Interviewer: How does a binder grip a surface where acidic side chains lie among aromatic rings, aliphatic groups and amides?

Designer: It has to cover the nonpolar parts without stranding polar groups away from water or a partner. That is the problem at this site on 6-carboxy-5,6,7,8-tetrahydropterin synthase, approached here by a 67-residue helical minibinder.

Interviewer: The target sequence is: MAKYYSKKKYGHERGLSAAFRQWSAESHCRFIHGYSLEFEFVFGAHELDENNWVVDFGGLKELELWLRQNFDHKTLVAFDDPMYSAFEDMHEKGIINMVSVKSTGCEMFANMAMEYASDMIRDLYGGRCWVESVSVREHGSNSAICRRE

The starting binder is: GMSPEARRRLLFILRRAAEDVEQVAEDYPRNLRRTGDERGDLEEAAVQLRVAVRDFRDRLRQLLESQ

This is the structural model for those sequences.
Amino acid sequence: MAKYYSKKKYGHERGLSAAFRQWSAESHCRFIHGYSLEFEFVFGAHELDENNWVVDFGGLKELELWLRQNFDHKTLVAFDDPMYSAFEDMHEKGIINMVSVKSTGCEMFANMAMEYASDMIRDLYGGRCWVESVSVREHGSNSAICRRE
Amino acid sequence: GMSPEARRRLLFILRRAAEDVEQVAEDYPRNLRRTGDERGDLEEAAVQLRVAVRDFRDRLRQLLESQ
């Protein structure tokens, strides 16, 4: 358990507007739908740096760029979606801007962001601090969290 | 062996990575003209390249795990 935590939120005002479907669902989530996603990163540390920070929030440009490249006006398609070729065709025709992923859904997007941010933080800070959790909110009511193992 | 479908998906993610790298080369001269901050714009380009490479590595791993 860390002595210190700090948070960075990328709210829906950042325009991370993503479309996707969960193709195996029995519910209407099997249809393409979209949300302005919100991401919240919690960073943990036992010790602060020389400026008494867990992380330098000004140094997180790489994370924001990664979020934009994967979620900003993107259509995310699972590699195993039976209709993958149809989405690819729409991308080639300029109708969608497609990003291929292992799986879709807020839990999986939180896992993707956890993996990326953890690798980035490890490179920037070694082991003094880490990503404790990533939360993804698809709408005011629904969110998912991926926690550090 | 990789299936024909997996090869097509690999080619897709490779093309996306190449587009990201090409975009950095297109953006840098434009940004420099706009800002005039040569060191800051070079650091931004380096960040963009690092993101492209790291994202491709992660996407490749995801593809292989989905096989």
């Amino acid at each position: 358990m860390a002595k210190y935590y700090s948070k960075k939120k990328y709210g829906h005002e950042r325009g991370l507007s993503a479309a996707f479907r969960q193709w195996s669902a029995e519910s209407h989530c099997r249809f393409i739908h979209g949300y302005s996603l919100e991401f919240e990163f919690v960073f943990g540390a036992h010790e602060l740096d020389e400026n008494n920070w867990v992380v330098d929030f000004g140094g997180l440009k790489e994370l924001e760029l990664w979020l934009r490249q994967n979620f900003d006006h993107k259509t995310l398609v699972a590699f195993d979606d039976p209709m993958y070729s149809a989405f690819e065709d729409m991308h080639e025709k300029g109708i969608i801007n497609m990003v291929s992923v292992k799986s879709t859904g807020c839990e999986m997007f939180a896992n993707m962001a956890m993996e990326y941010a953890s690798d980035m933080i490890r490179d920037l800070y070694g082991g003094r601090c880490w990503v404790e959790s990533v939360s993804v909110r698809e709408h005011g009511s629904n969110s998912a969290i991926c926690r550090r193992e | 062996g990789m299936s024909p479908e997996a090869r097509r998906r690999l080619l897709f993610i490779l093309r996306r990575a190449a587009e990201d790298v090409e975009q950095v080369a297109e953006d840098y001269p434009r940004n420099l003209r706009r800002t005039g901050d040569e060191r800051g714009d070079l650091e931004e380009a380096a960040v963009q390249l690092r993101v492209a490479v790291r994202d491709f590595r992660d996407r490749l791993r995801q593809l292989l795990e989905s096989q």

How is an edit judged?

Designer: Each candidate is compared with the template, the best design so far, from which it is made. All structures and effects are computed predictions, unconfirmed by experiment.

Interviewer: What does phenylalanine in place of Arg50, on the binder's second helix, do?

Designer: The predicted effect is strongly negative. Arg50 lies against the target's Glu62 and forms a salt bridge with it. Phenylalanine cannot pair with that charge, and the candidate has no reliable placement on the target.

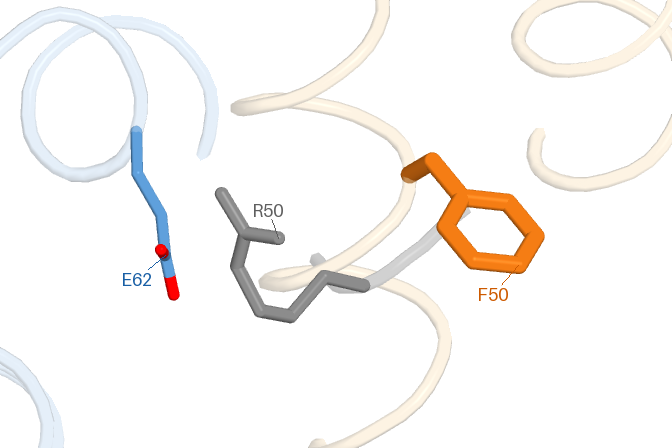
Phenylalanine (orange) in place of Arg50 (gray), overlaid on the template's pose, with target Glu62 (blue). Only one of the repeated predictions is pictured each time, with dashes for its possible hydrogen bonds; a bond that most other predictions lack is treated as absent in the text.

Interviewer: And tyrosine in place of Arg50?

Designer: Again the effect is strongly negative, and the pose is uncertain. A hydroxyl does not rescue the ring, which suggests that the target's Glu62 favors a flexible, positive neighbor.

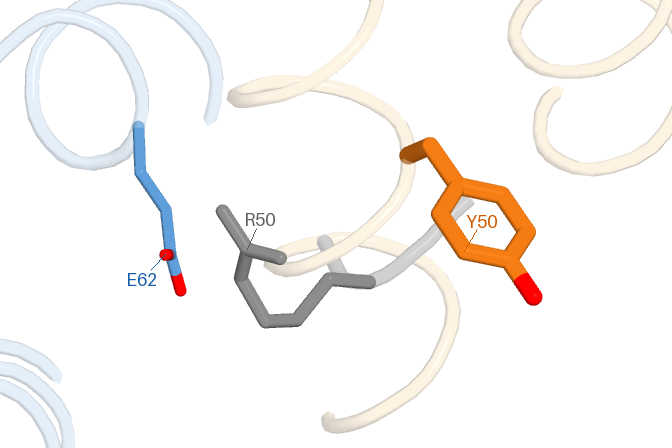
Tyrosine in place of Arg50, overlaid on the template's pose beside target Glu62.

Interviewer: What about arginine in place of Gln48, on the same helix?

Designer: The predicted effect is positive, and this becomes the template. Both side chains rest on the target's Leu65, so that contact alone does not explain it. Elsewhere, binder Glu19 and Asp20 gain hydrogen bonds to target His91 and Gln69, respectively. These may outweigh the losses, which include binder Arg61's salt bridge to target Glu115.

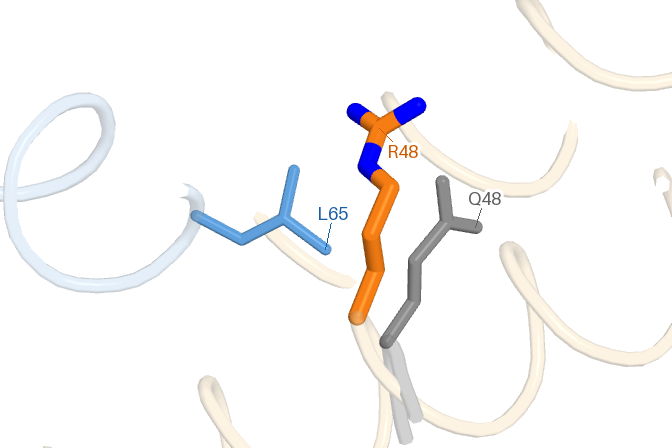
Arginine in place of Gln48, with target Leu65.

Interviewer: How does threonine in place of Arg59, further along that helix, fare?

Designer: It has a large negative effect. Arg59 reaches the target's Phe79 and hydrogen-bonds to its Asn70 and the backbone of its Ser100. Threonine is probably too short to do this, and no dependable pose emerges.

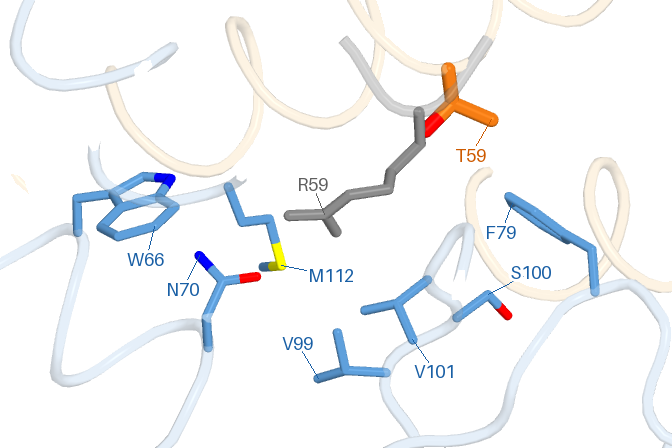
Threonine in place of Arg59, overlaid on the template's pose near target Asn70, Phe79 and Ser100.

Interviewer: And glutamine in place of Asp55, one turn earlier?

Designer: The effect is about neutral, so the template stays. Aspartate hydrogen-bonds to the target's Trp66 and Asn70. The longer glutamine keeps the Asn70 bond but exchanges the Trp66 bond for contact with target Gln69, apparently an even trade.

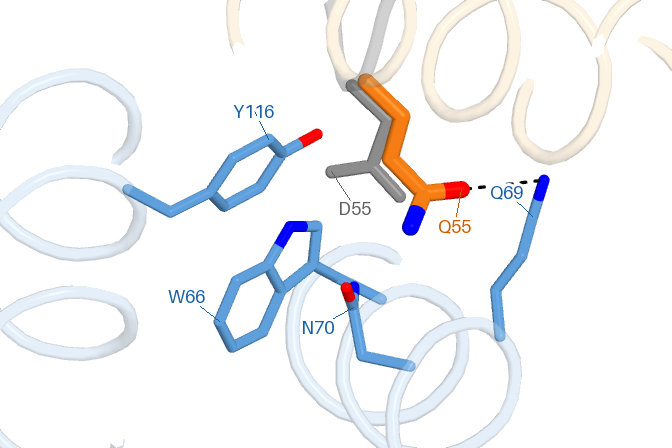
Glutamine in place of Asp55, with target Trp66, Gln69 and Asn70.

Interviewer: On the binder's first helix, what comes of arginine in place of Phe12?

Designer: The prediction is strongly negative. Phenylalanine nestles against the target's Glu88, His91 and Met98. Arginine forms salt bridges with target Glu88 and Glu92 but gives up His91 and Met98. Charge pairing seems a poor substitute for the ring's fit.

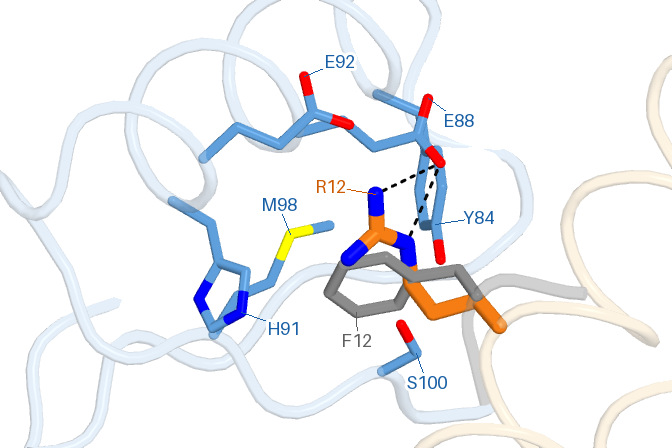
Arginine in place of Phe12, with target Glu88, His91, Glu92 and Met98.

Interviewer: What about tyrosine in place of Phe12?

Designer: That too is strongly negative. Of the ring's target partners, only Glu88 remains, and binder Glu19 loses its bond to target His91. The space may have no room or partner for an added hydroxyl.

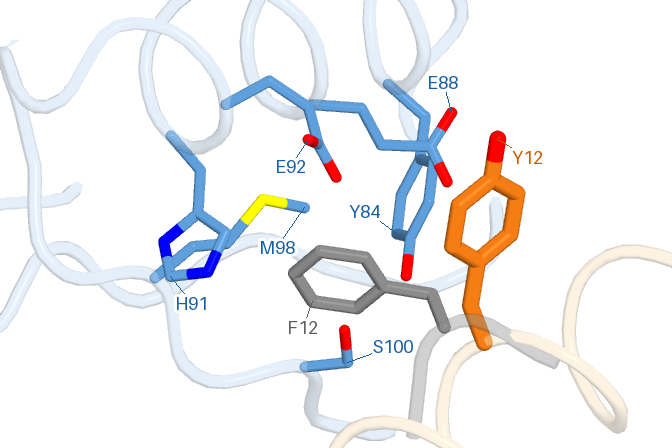
Tyrosine in place of Phe12, with target Glu88, His91 and Met98.

Interviewer: And leucine in place of Phe12?

Designer: The effect is negative, though less severe. Leucine touches the target's Tyr84 and Glu88 but also loses His91 and Met98. Staying nonpolar may soften the cost, while phenylalanine's shape appears to fit best. Phe12 stays.

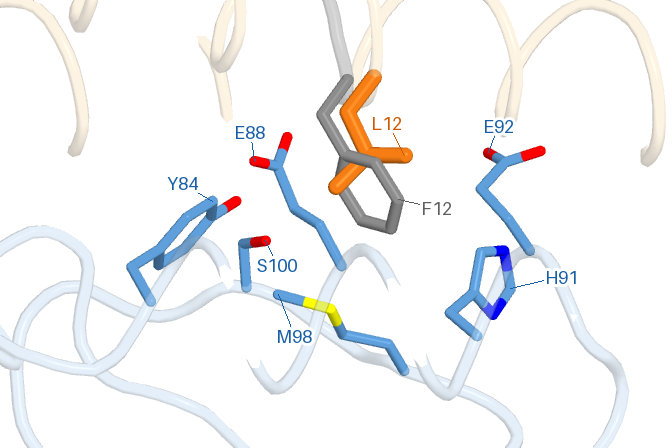
Leucine in place of Phe12, with target Tyr84, Glu88, His91 and Met98.

Interviewer: What does glutamate in place of Gln62, late in the binder's second helix, do?

Designer: Its predicted effect is positive, and the edit joins Arg48 in the template. Like glutamine, it lies against the target's Lys102, whose charge may suit it, although target Glu115 is unfavorably close. Binder Arg61 regains its salt bridge to Glu115 and binder Phe12 reaches target Ser100, while binder Arg59 loses its hydrogen bonds. No single contact clearly accounts for the gain.

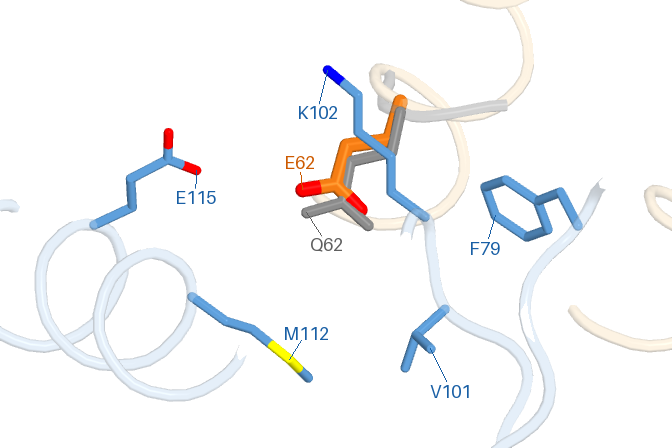
Glutamate in place of Gln62, with target Lys102 and Glu115.

Interviewer: How about phenylalanine in place of Arg59?

Designer: A large negative effect is predicted. In this template Arg59 only grazes the target's Asn70, Phe79, Ser100, Val101 and Met112, yet with a ring there the binder cannot be placed with confidence. Such light contacts do not explain so large a loss.

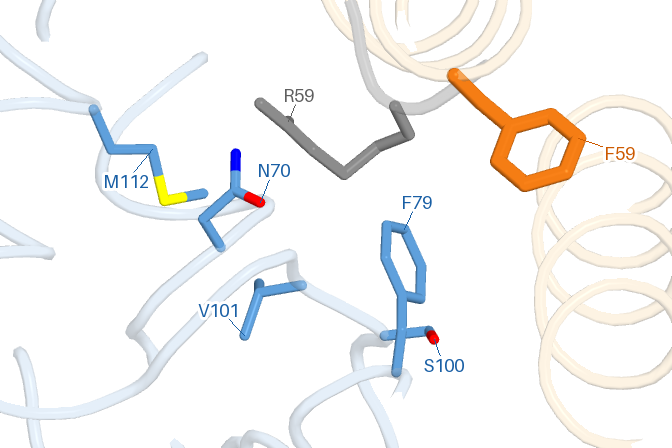
Phenylalanine in place of Arg59, overlaid on the template's pose near target Asn70, Phe79 and Met112.

Interviewer: And methionine in place of Leu63, near the binder's C-terminus?

Designer: This one comes out negative. Leucine sits against the target's Phe79, whereas methionine holds no consistent contact. The branched, less flexible side chain probably settles better on that ring.

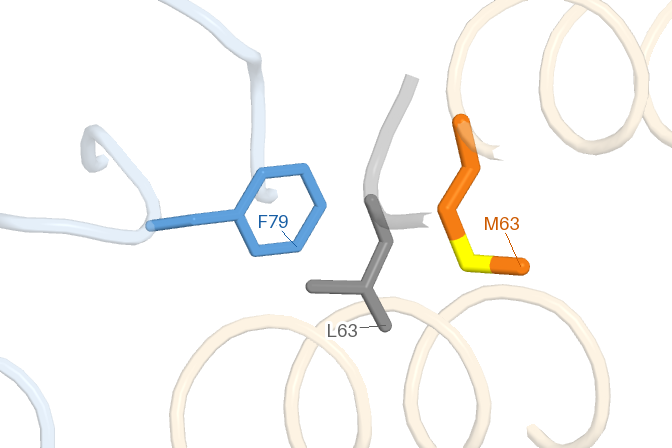
Methionine in place of Leu63, with target Phe79.

Interviewer: What happens with alanine in place of Arg48?

Designer: The predicted effect is negative. Alanine hardly reaches the target's Leu65, and binder Arg9 loses its backbone bond to target Phe79 and its contact with target Tyr84. Since glutamine and arginine both reach Leu65, length seems useful here.

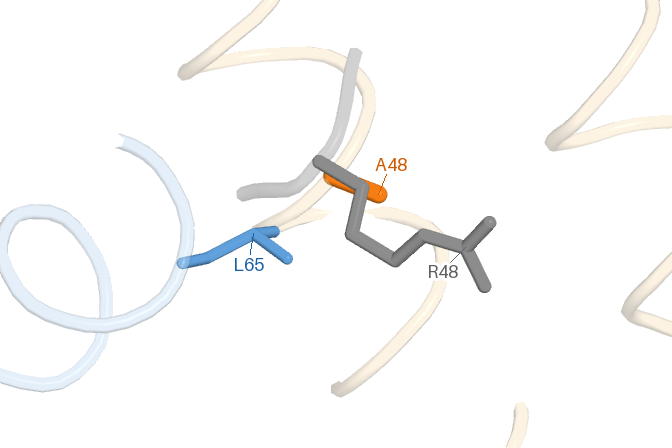
Alanine in place of Arg48, with target Leu65.

Interviewer: And leucine in place of Arg59?

Designer: It is strongly negative, with no trustworthy pose to replace arginine's light contacts. Small polar, aromatic and aliphatic replacements all fare alike, so I infer that arginine's reach, charge or both matter.

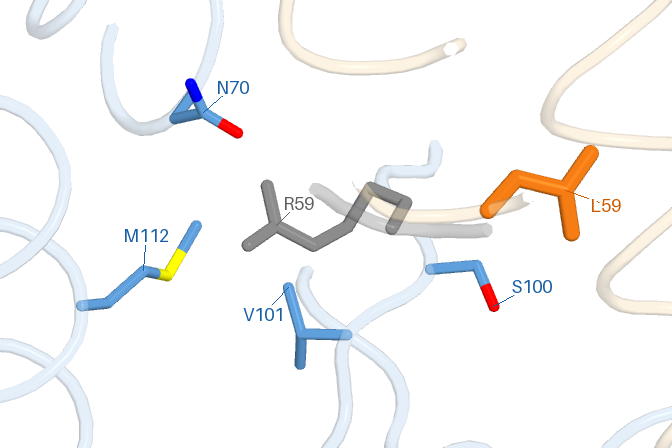
Leucine in place of Arg59, overlaid on the template's pose near target Asn70, Ser100 and Met112.

Interviewer: What about valine in place of Arg54, on the second helix?

Designer: The effect is large and negative. Arg54 forms salt bridges with the target's Glu62 and Asp123 while lying along its Tyr116. Valine merely brushes Tyr116, and the binder shifts, suggesting that this arginine anchors the pose.

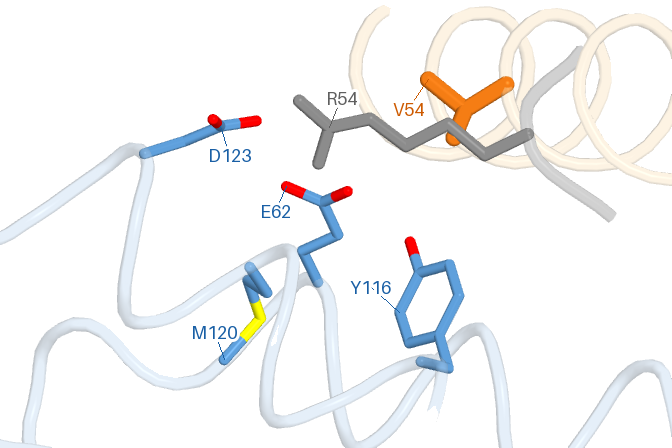
Valine in place of Arg54, with target Glu62, Tyr116 and Asp123.

Interviewer: How does leucine in place of Asp20, on the first helix, fare?

Designer: The prediction is strongly negative. Leucine makes fuller contact with the target's Gln69, which aspartate only skims in this template, so the contacts leave the loss unexplained. Perhaps a greasy group is ill suited beside that amide.

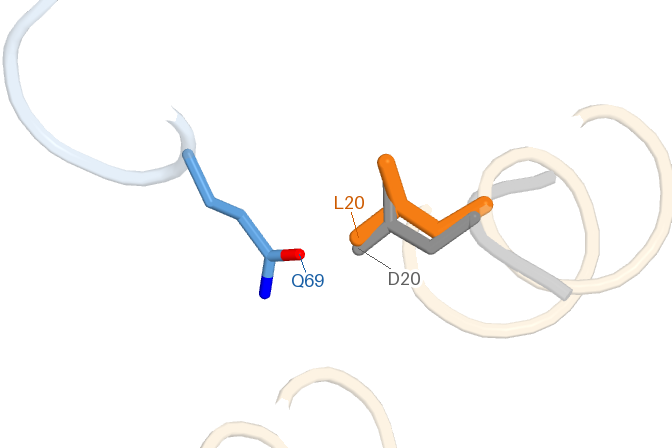
Leucine in place of Asp20, with target Gln69.

Interviewer: And isoleucine in place of Glu44, on the second helix?

Designer: The effect is essentially neutral, and the edit is not kept. Glutamate's salt bridge to the target's Lys61 gives way to a faint touch on its Leu65. That bridge appears dispensable, though rearranged contacts on the binder's first helix could be compensating.

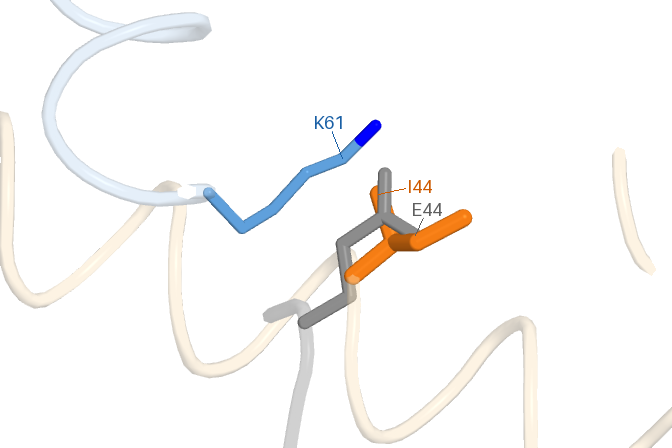
Isoleucine in place of Glu44, with target Lys61.

Interviewer: What does asparagine in place of Asp55 do?

Designer: The predicted effect is positive, making this the template. Asparagine preserves the hydrogen bonds to the target's Trp66 and Asn70. A neutral group may be easier to bury there, and unlike glutamine it has aspartate's length. Elsewhere, binder Arg16 gains contact with target Val99, while binder Arg57 loses its salt bridge to target Asp119.

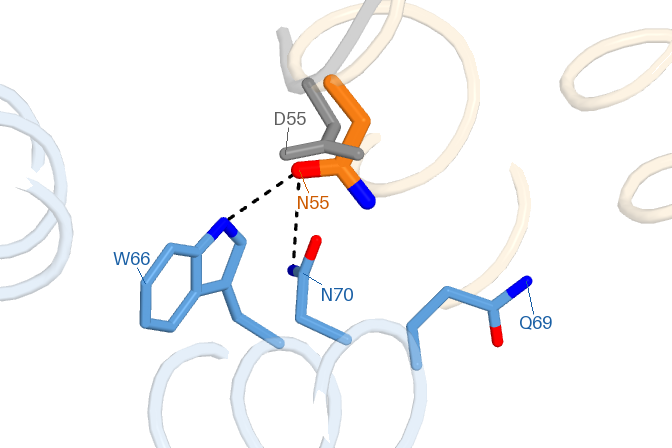
Asparagine in place of Asp55, with target Trp66, Gln69 and Asn70.

Interviewer: Which design is best overall?

Designer: The one carrying Arg48, Asn55 and Glu62. Their combined predicted effect over the start is strongly positive, and the interface is modelled with confidence. Its sequence is: GMSPEARRRLLFILRRAAEDVEQVAEDYPRNLRRTGDERGDLEEAAVRLRVAVRNFRDRLRELLESQ

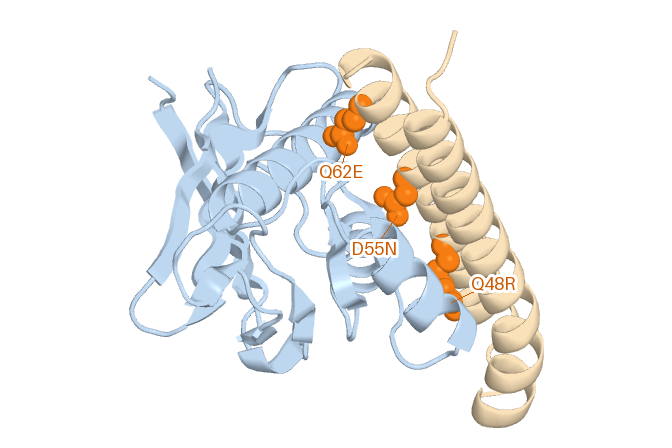
The whole complex, with the target pale blue, the binder pale orange and the edited side chains Arg48, Asn55 and Glu62 as orange spheres.

Interviewer: So what does this target want from a binder?

Designer: The predictions favor arginine at binder positions 50 and 54, facing the target's acidic patch of Glu62 and Asp123, and at 59, even though its contacts look modest. They favor closely fitted nonpolar groups too: binder Phe12 against target His91 and Met98, and binder Leu63 against target Phe79. Among the binder's other positions, 48 does best with a long arginine over target Leu65, 55 with a short neutral amide for target Trp66 and Asn70, and 62 with glutamate beside target Lys102.

They disfavor trading the arginines for rings or shorter uncharged side chains, putting leucine at 20 or methionine at 63, and adding a hydroxyl or a charge at 12. On this surface, the favored side chain matches its particular spot in length and shape as well as charge.